Changes to a minibinder against 6-carboxy-5,6,7,8-tetrahydropterin synthase

Target, a bacterial 6-carboxy-5,6,7,8-tetrahydropterin synthase: MSDFISTKHFIGFPCTHRQWKADSHCKYVHGYSRSFYFEFKSTELTKEGWVVDFGGLKEIKKWLDYMFDHTFLASSDDPFLETFKQLDKDGVIQLRVLPNAGMEGTAQYVYDEVNPMIKKLTHNRAWISRLEVRENEKNSAILIPKD

Starting binder, 67 residues: MNLDDLTEEEVAELVREKGRDARRHGLPPEMAPRHLAYKIGPLSPRVQEIADRVGAELQAAADAENQ

Modelled complex:
Amino acid sequence: MSDFISTKHFIGFPCTHRQWKADSHCKYVHGYSRSFYFEFKSTELTKEGWVVDFGGLKEIKKWLDYMFDHTFLASSDDPFLETFKQLDKDGVIQLRVLPNAGMEGTAQYVYDEVNPMIKKLTHNRAWISRLEVRENEKNSAILIPKD
Amino acid sequence: MNLDDLTEEEVAELVREKGRDARRHGLPPEMAPRHLAYKIGPLSPRVQEIADRVGAELQAAADAENQ
Repeated sequence: MSDFISTKHFIGFPCTHRQWKADSHCKYVHGYSRSFYFEFKSTELTKEGWVVDFGGLKEIKKWLDYMFDHTFLASSDDPFLETFKQLDKDGVIQLRVLPNAGMEGTAQYVYDEVNPMIKKLTHNRAWISRLEVRENEKNSAILIPKD
Repeated sequence: MNLDDLTEEEVAELVREKGRDARRHGLPPEMAPRHLAYKIGPLSPRVQEIADRVGAELQAAADAENQ
């Protein structure tokens, strides 16, 4: 029995964040055009010969757009969170609060949200075997879930 | 605003607004609790319970519309 992997690269998500605990320039608000590279795995293909039907990924794209298209990601423990909530109320930012707004925390959050969508779409036939969240040409975070 | 100072009815209305927001973005209204947390951070156990109940009600209503 073979394992099959298909890949999907979602690109072009202009998103800002800060890593408030960083002892570097990353503690300041900054932004990138982020990307999400998914590996979907299955041991069984559809009758068309696919791991997943890429036309069926529209809900995932809508969710990625909601979370990462012109948004500001803040960690839930950021000491300036109340300031960011006020900026959101004033229409200056589109706030999205995550437990950890860093790349690794973003990867975990994206995996936790999207993997159930893939399983539902495929009736548990396929799942995310690797996710890369990239913030620029030099930096990314990779999540490899345990079985 | 501290959501734990709100009544259950006030919290429910905020959650319904987030359900409408989810639908405007083409997402299922059961995501309303997540959309609330995206704006304010982690929900307390009390608020989470209310939000989950309301989100399930919104999703059930949406599913009935499609039948």

The site combined the target's helical residues Glu59, Lys62, Trp63, Tyr66, Met67, Lys85, Asp88, Tyr109 and Glu113 with a strand from Leu95 to Val97 and the loop residues Ser76 and Gln94. The binder faced it with its first two helices and adjoining loops. Below, residues numbered under 50 are the binder's, and the rest are the target's. All structures and binding effects were computed, and none was measured. Each variant was built on and compared with the best design so far, called the reference.

The first variant was Lys39Ile, in the binder's second helix. Lys39 had packed against the target's Asp88 and formed a salt bridge with it, close to the like-charged Arg96. With this change, the binder was predicted to bind much less strongly. It could no longer be placed reliably on the target. Isoleucine cannot pair with a carboxylate, so losing the bridge probably contributed.

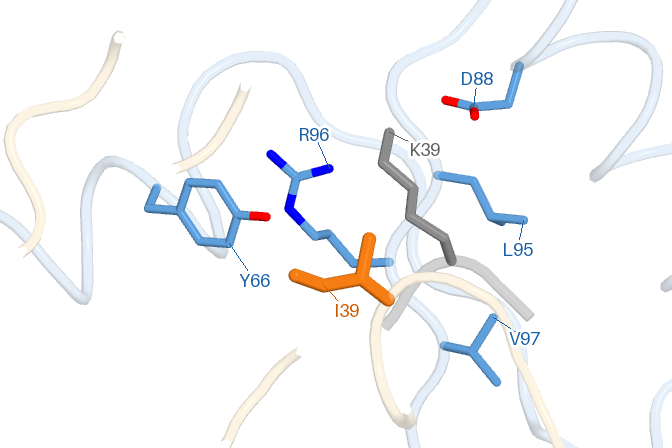
Lys39Ile near the target's Asp88 and Arg96, with the old side chain gray, the new one orange and target residues blue. The close-ups each come from a single predicted structure, whose polar contacts are dashed; the text counts only contacts that most of the models share.

Ile40His altered the next residue, which had hydrogen-bonded to the target's Lys85 through its backbone. As modelled, this change left binding about as it was, and it was not kept. His40 made the same bond, as might be expected of a contact that does not use the side chain.

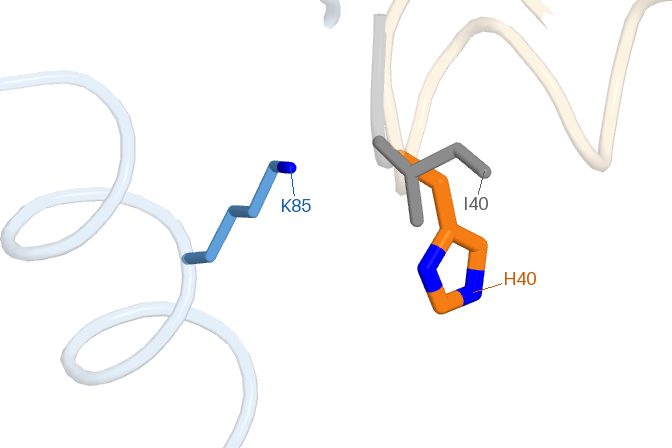
Ile40His beside the target's Lys85.

Asp21Glu and Pro28Ile came together. Asp21, in the first helix, had hydrogen-bonded to the target's Tyr66, and Pro28, in the following loop, had rested on Glu59. The pair seemed to diminish predicted affinity and was dropped. Neither new residue held a steady contact, while Leu27 lost Lys62 and Met31 lost Trp63. Removing the rigid proline may have loosened the loop, though its effect was not isolated.

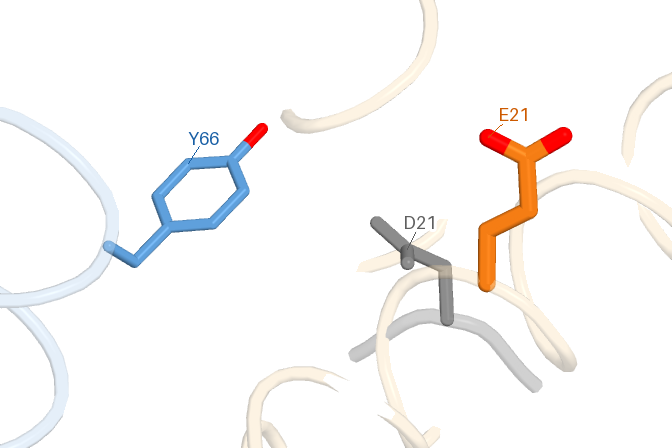
Asp21Glu with the target's Tyr66.

Tyr38His changed a second-helix residue in the middle of the site. Tyr38 had hydrogen-bonded to the target's Trp63, packed against Tyr66, Met67, Arg96 and Tyr109, and made a backbone-to-backbone bond with Val97. So changed, the binder was predicted to bind more strongly, and it became the reference. His38 kept the Val97 bond and the packing on Tyr66, Met67 and Arg96, and now hydrogen-bonded to Tyr66 and Tyr109, although Asp21 lost its bond to Tyr66. The smaller ring, whose nitrogens can donate or accept hydrogen bonds, probably fitted better between the tyrosines.

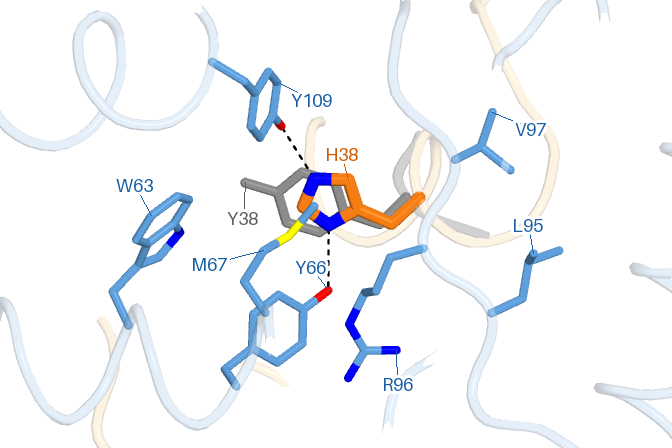
Tyr38His among the target's Trp63, Tyr66, Met67, Val97 and Tyr109.

The next variant combined His35Phe, Ala37Ile, Ile40Leu and Gly41Asn, in and just after the second helix. His35 had lain against the target's Tyr66, Ala37 and Gly41 had grazed Val97, and Ile40 had made its backbone bond to Lys85. In the calculation, these changes greatly weakened binding, and they were discarded. No dependable complex emerged. Added bulk near Val97 may have crowded the strand, but no single change could be blamed.

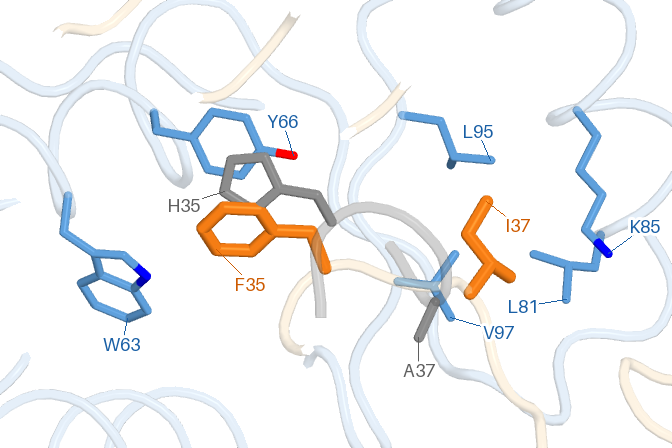
His35Phe and Ala37Ile near the target's Tyr66 and Val97.

Lys39Arg replaced the lysine that packed on and bridged to the target's Asp88. It seemed to diminish predicted affinity sharply and was not kept. The binder's position became uncertain even though the charge was preserved. The contacts did not explain this, but charge alone was evidently not enough in this setting.

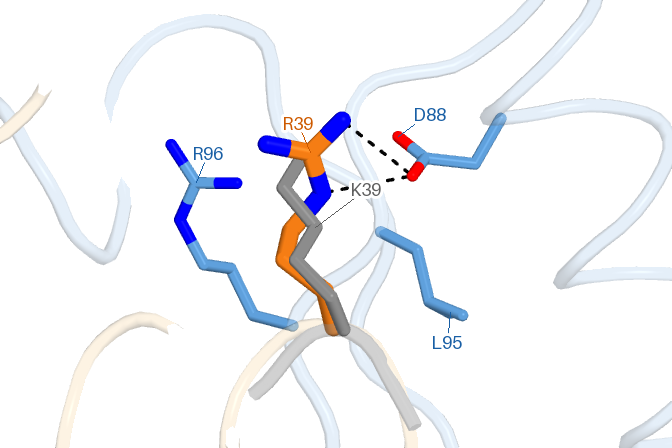
Lys39Arg with the target's Asp88, Leu95 and Arg96.

Asp21Gln, Leu27Lys, Met31Phe and Ala37Gly followed. The loop residue Leu27 had packed against the target's Lys62, Trp63 and Tyr66, and Met31, in the second helix, against Trp63. Asp21 and Ala37 had only brushed Tyr66 and Val97, respectively. This binder was expected to bind far less strongly and was set aside. It found no convincing placement. A lysine beside Lys62 and a helix-loosening glycine were both plausible liabilities.

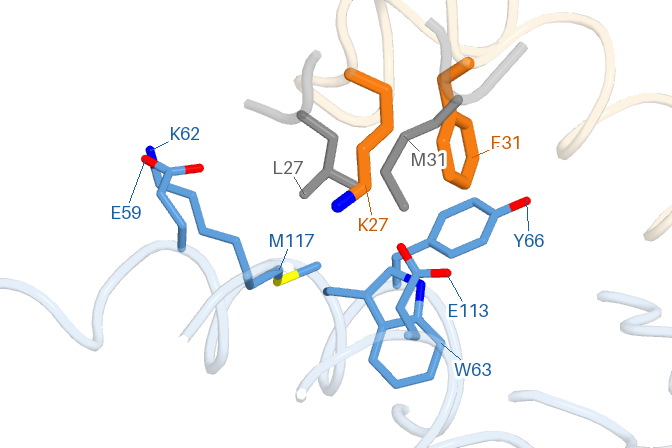
Leu27Lys and Met31Phe near the target's Lys62, Trp63 and Tyr66.

Another variant carried Gly26Ser, Leu27Phe, His38Gln and Ile40Val. In the loop, Gly26 had skimmed the target's Lys62 and Leu27 had covered Lys62, Trp63 and Tyr66. His38 had bonded to both tyrosines and Val97, and Ile40 to Lys85. By prediction, the set weakened binding severely, and it was dropped. The complex was too uncertain for contacts to be read. Loss of the central ring at position 38 was one possible cause.

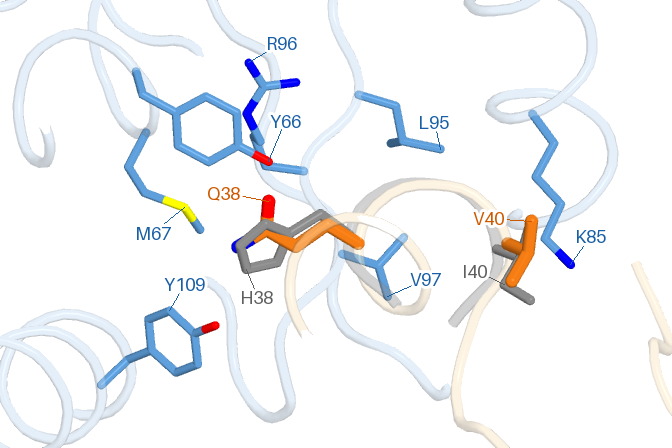
His38Gln and Ile40Val, laid onto the earlier design's pose, with the target's Tyr66, Lys85, Val97 and Tyr109.

Leu27Phe was then paired with Arg34Lys. Leu27 had sat on the target's Lys62, Trp63 and Tyr66, while Arg34, in the second helix, had packed on and bridged to Glu113. The pair appeared to lower computed affinity, so the reference stayed. Both new residues kept those contacts and Gly26 gained a backbone bond to Lys62, but His25 left Tyr66 and Met31 left Trp63. The larger phenylalanine may have displaced its neighbours, though the lysine could also have contributed.

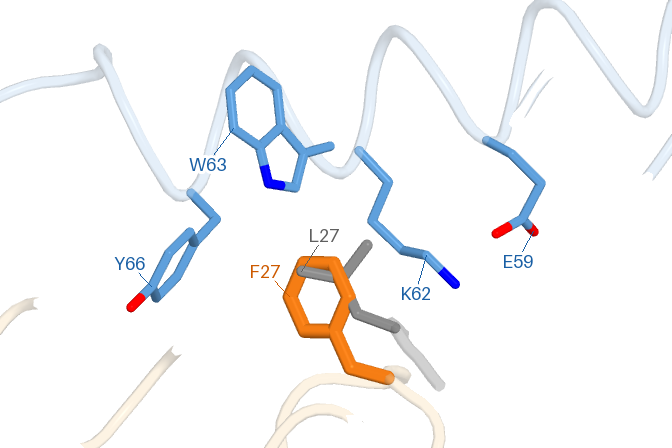
Leu27Phe against the target's Lys62, Trp63 and Tyr66.

Arg34Tyr changed only the arginine paired with the target's Glu113. With tyrosine there, the binder was predicted to bind much less strongly, and the change was discarded. No reliable arrangement of the two chains was found. A neutral ring cannot form the salt bridge, which suggested that this charge pair helped anchor the helix.

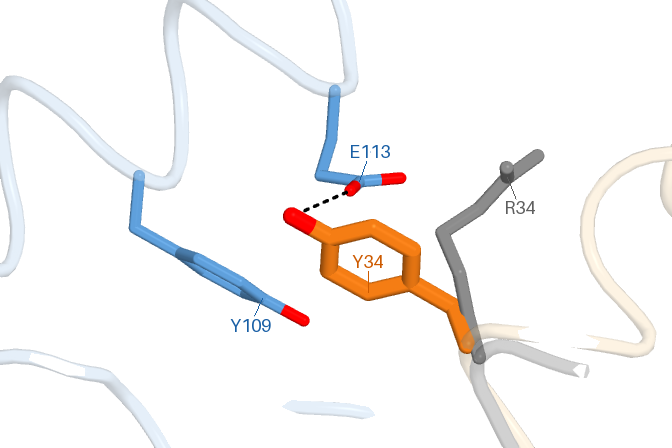
Arg34Tyr with the target's Tyr109 and Glu113.

Asp21Glu and His25Tyr were combined in the first helix. Asp21 had made only glancing contact with the target's Tyr66, and His25 had packed against it. As modelled, these changes strengthened binding, and both entered the reference. Tyr25 stayed on Tyr66 and added a hydrogen bond to Gln94, while Glu21 had no steady partner. The tyrosine's longer reach was a possible explanation, but the two changes were not separated here.

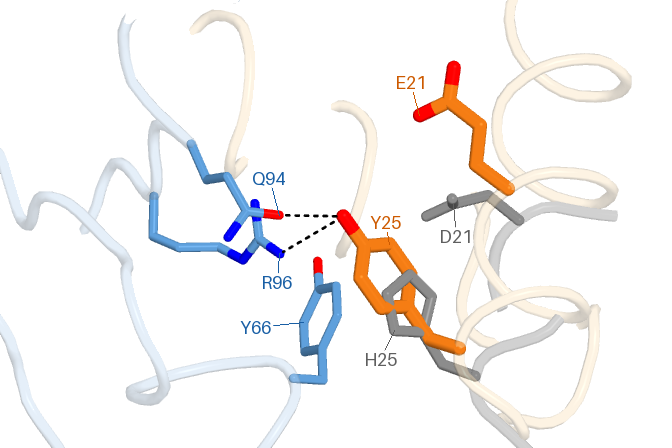
His25Tyr and Asp21Glu near the target's Tyr66, Gln94 and Arg96.

Tyr25Asn, Met31Tyr, Arg34Leu and Ile40Val came next. Tyr25 had engaged the target's Tyr66 and Gln94, Met31 had packed on Trp63 and Tyr66, Arg34 had bridged to Glu113, and Ile40 had bonded to Lys85. The set seemed to cut predicted affinity steeply and was not kept. The binder had no well-defined position. Losing the charge at position 34 fitted the Arg34Tyr result, although the other changes may have mattered too.

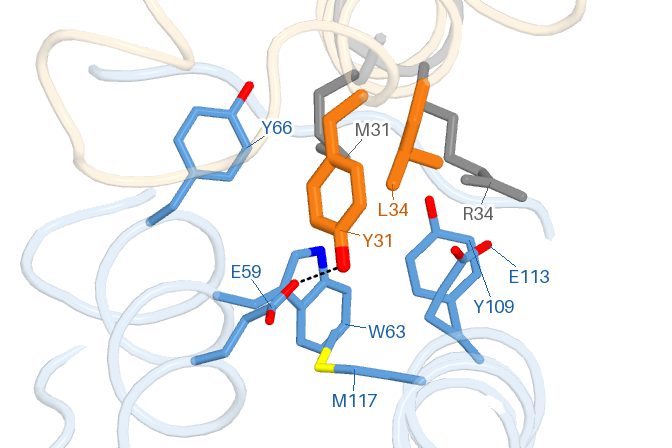
Met31Tyr and Arg34Leu near the target's Trp63, Tyr66 and Glu113.

His35Leu replaced a histidine that, in this reference, both packed on and hydrogen-bonded to the target's Tyr66. The resulting binder was expected to bind less strongly and was dropped. Leu35 still packed on Tyr66 and bonded to it through the backbone. Glu21 gained packing on Tyr66 and His38 engaged Trp63, but Tyr25 lost Gln94, and Leu27 and Met31 came off Tyr66. The cost may have lain in this rearrangement more than in leucine itself.

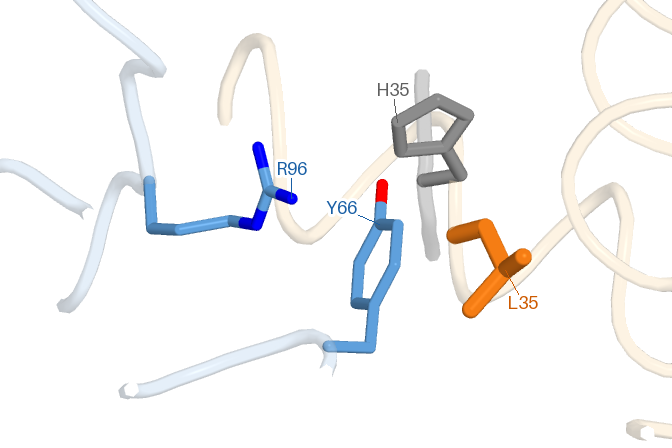
His35Leu with the target's Tyr66 and Arg96.

Arg34Ser, His35Gly, Lys39Tyr and Pro42Gly ran along the second helix and into the next loop. The old residues had contacted the target's Glu113, Tyr66, Asp88 and Ser76, respectively. In the calculation, these changes weakened binding drastically, and they were discarded. No trustworthy complex resulted. Removing the salt bridges while adding flexible glycines probably left little to hold the helix in place.

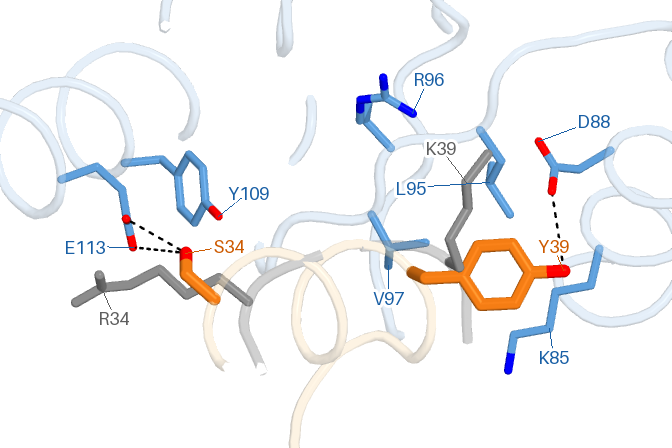
Lys39Tyr and Arg34Ser near the target's Asp88, Arg96 and Glu113.

His35Leu, Ala37Arg, Lys39Arg and Ile40Glu all fell in the second helix. His35 had bonded to and packed on the target's Tyr66, Ala37 had grazed Val97, Lys39 had bridged to Asp88, and Ile40 had offered Lys85 only its backbone. The combination seemed to enhance predicted affinity and became the reference.

Arg37 hydrogen-bonded to Tyr109 and bridged to Glu113, and Glu40 added a salt bridge to its backbone bond with Lys85. Arg39 kept the Asp88 bridge, bonded to the Leu95 backbone and packed on Arg96, while Leu35 rested on Tyr66. Elsewhere, Glu21 engaged Tyr66 and Pro28 packed on Glu59, though Met31 left Tyr66 and His38 lost its Tyr66 bond and Arg96 packing. His35Leu and Lys39Arg had each fared worse alone, so their effects apparently depended on context. The new charge pairs may have compensated, and Glu40 may have offset the positive charge around Arg39.

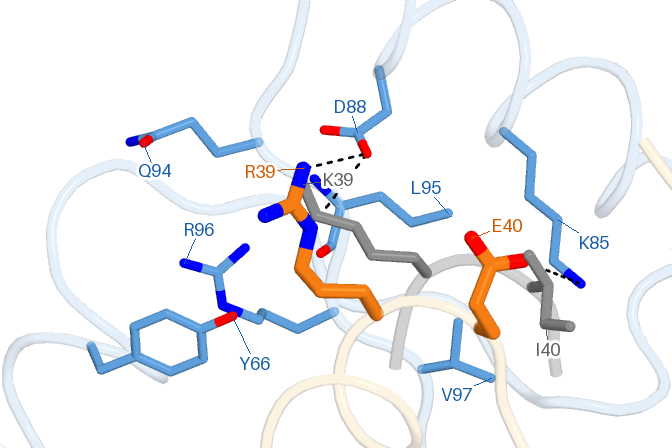
Lys39Arg and Ile40Glu with the target's Lys85, Asp88, Leu95 and Arg96.

Met31His and Arg37Tyr were tried on that design. Met31 had by then been packing on the target's Glu59, and Arg37 had held Tyr109 and Glu113. With both changed, the binder was predicted to bind less strongly, and neither was kept. His31 hydrogen-bonded to Glu59, Tyr37 lay against Val97, Leu98 and Pro99, and His38 regained Arg96. However, Glu21 lost Tyr66 and Tyr25 lost Gln94. The new packing probably did not make up for these losses and the missing Arg37 salt bridge.

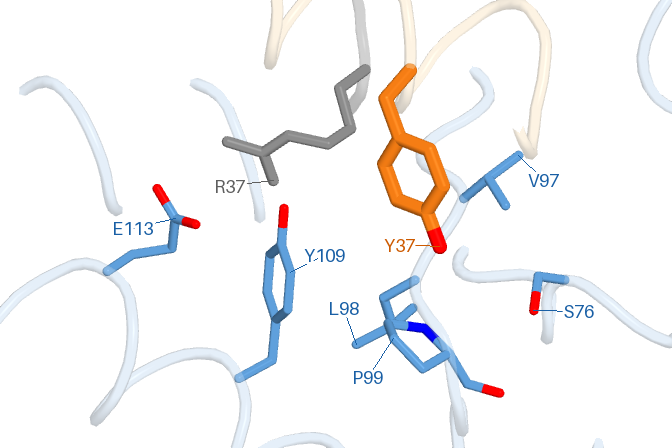
Arg37Tyr among the target's Val97, Leu98, Pro99, Tyr109 and Glu113.

Val11Ile altered a first-helix residue with no steady target contact. As modelled, it left binding essentially unchanged and was not adopted. Ile11 also stayed clear of the target, which probably explained why an extra carbon mattered so little.

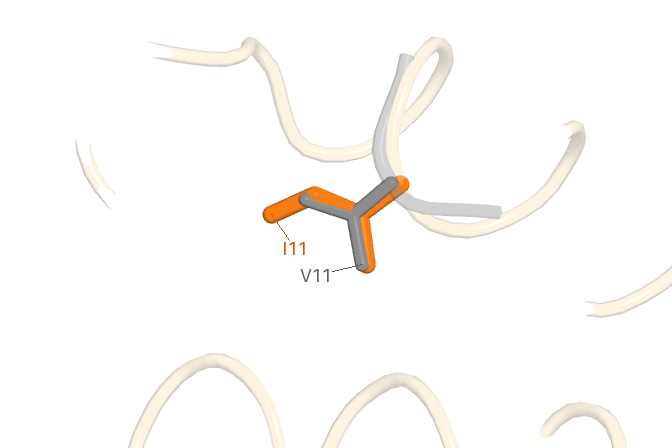
Val11Ile, with no target residue near enough to be drawn.

Tyr25His restored the starting residue where tyrosine had packed on the target's Tyr66 and bonded to Gln94. It seemed to leave predicted affinity about intact, and the reference stayed. His25 kept the packing, while the Gln94 bond and the Arg39 bond to Leu95 disappeared. Those bonds apparently added little in this design, which also cautioned against crediting the earlier gain to Tyr25 alone.

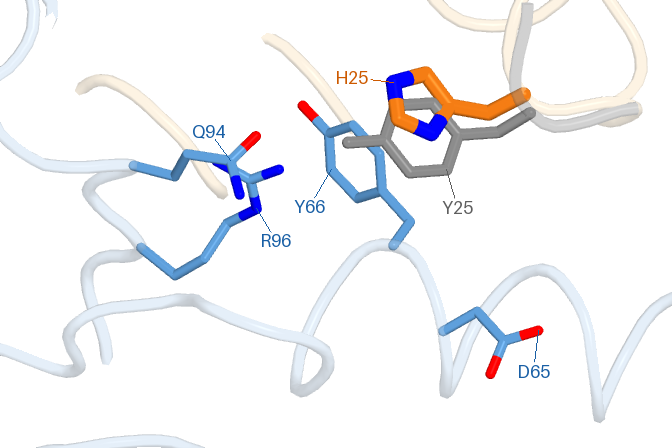
Tyr25His near the target's Tyr66 and Gln94.

The best design carried Asp21Glu, His25Tyr, His35Leu, Ala37Arg, Tyr38His, Lys39Arg and Ile40Glu. Its interface was modelled with confidence, and it was predicted to bind far better than the starting binder.

Final sequence: MNLDDLTEEEVAELVREKGREARRYGLPPEMAPRLLRHREGPLSPRVQEIADRVGAELQAAADAENQ

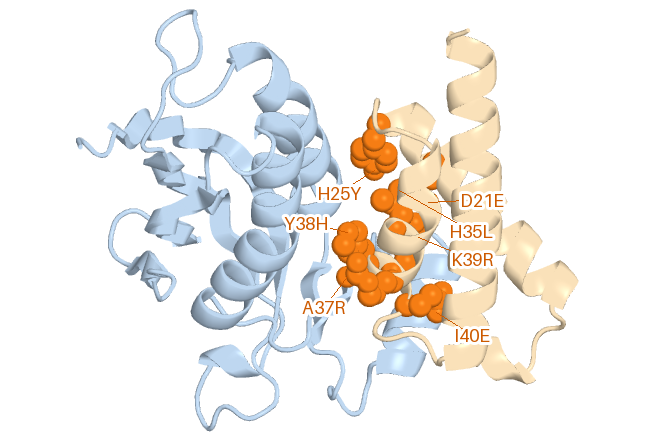
The whole final complex, with the target pale blue, the binder pale orange and side chains that differ from the start as orange spheres.

Overall, the predictions favored close packing around the target's Trp63 and Tyr66, flanked by complementary charges. At the centre they preferred histidine to tyrosine at binder position 38, where it finally hydrogen-bonded to Trp63 and Tyr109 and kept the backbone bond to Val97. Tyr66 was covered by Glu21, a tyrosine or histidine ring at 25, Leu27 and Leu35. Around this core, the predictions favored arginines at 34 and 37 facing Glu113, a positive residue at 39 facing Asp88, and glutamate at 40 facing Lys85. Leu35 and Arg39 were supported only in the company of Arg37 and Glu40.

The predictions argued against uncharged residues at 34 and 39. Variants that replaced Leu27, Pro28, Met31 or Pro42, or put glycine into the second helix, also fared worse, though these changes were only ever made alongside others.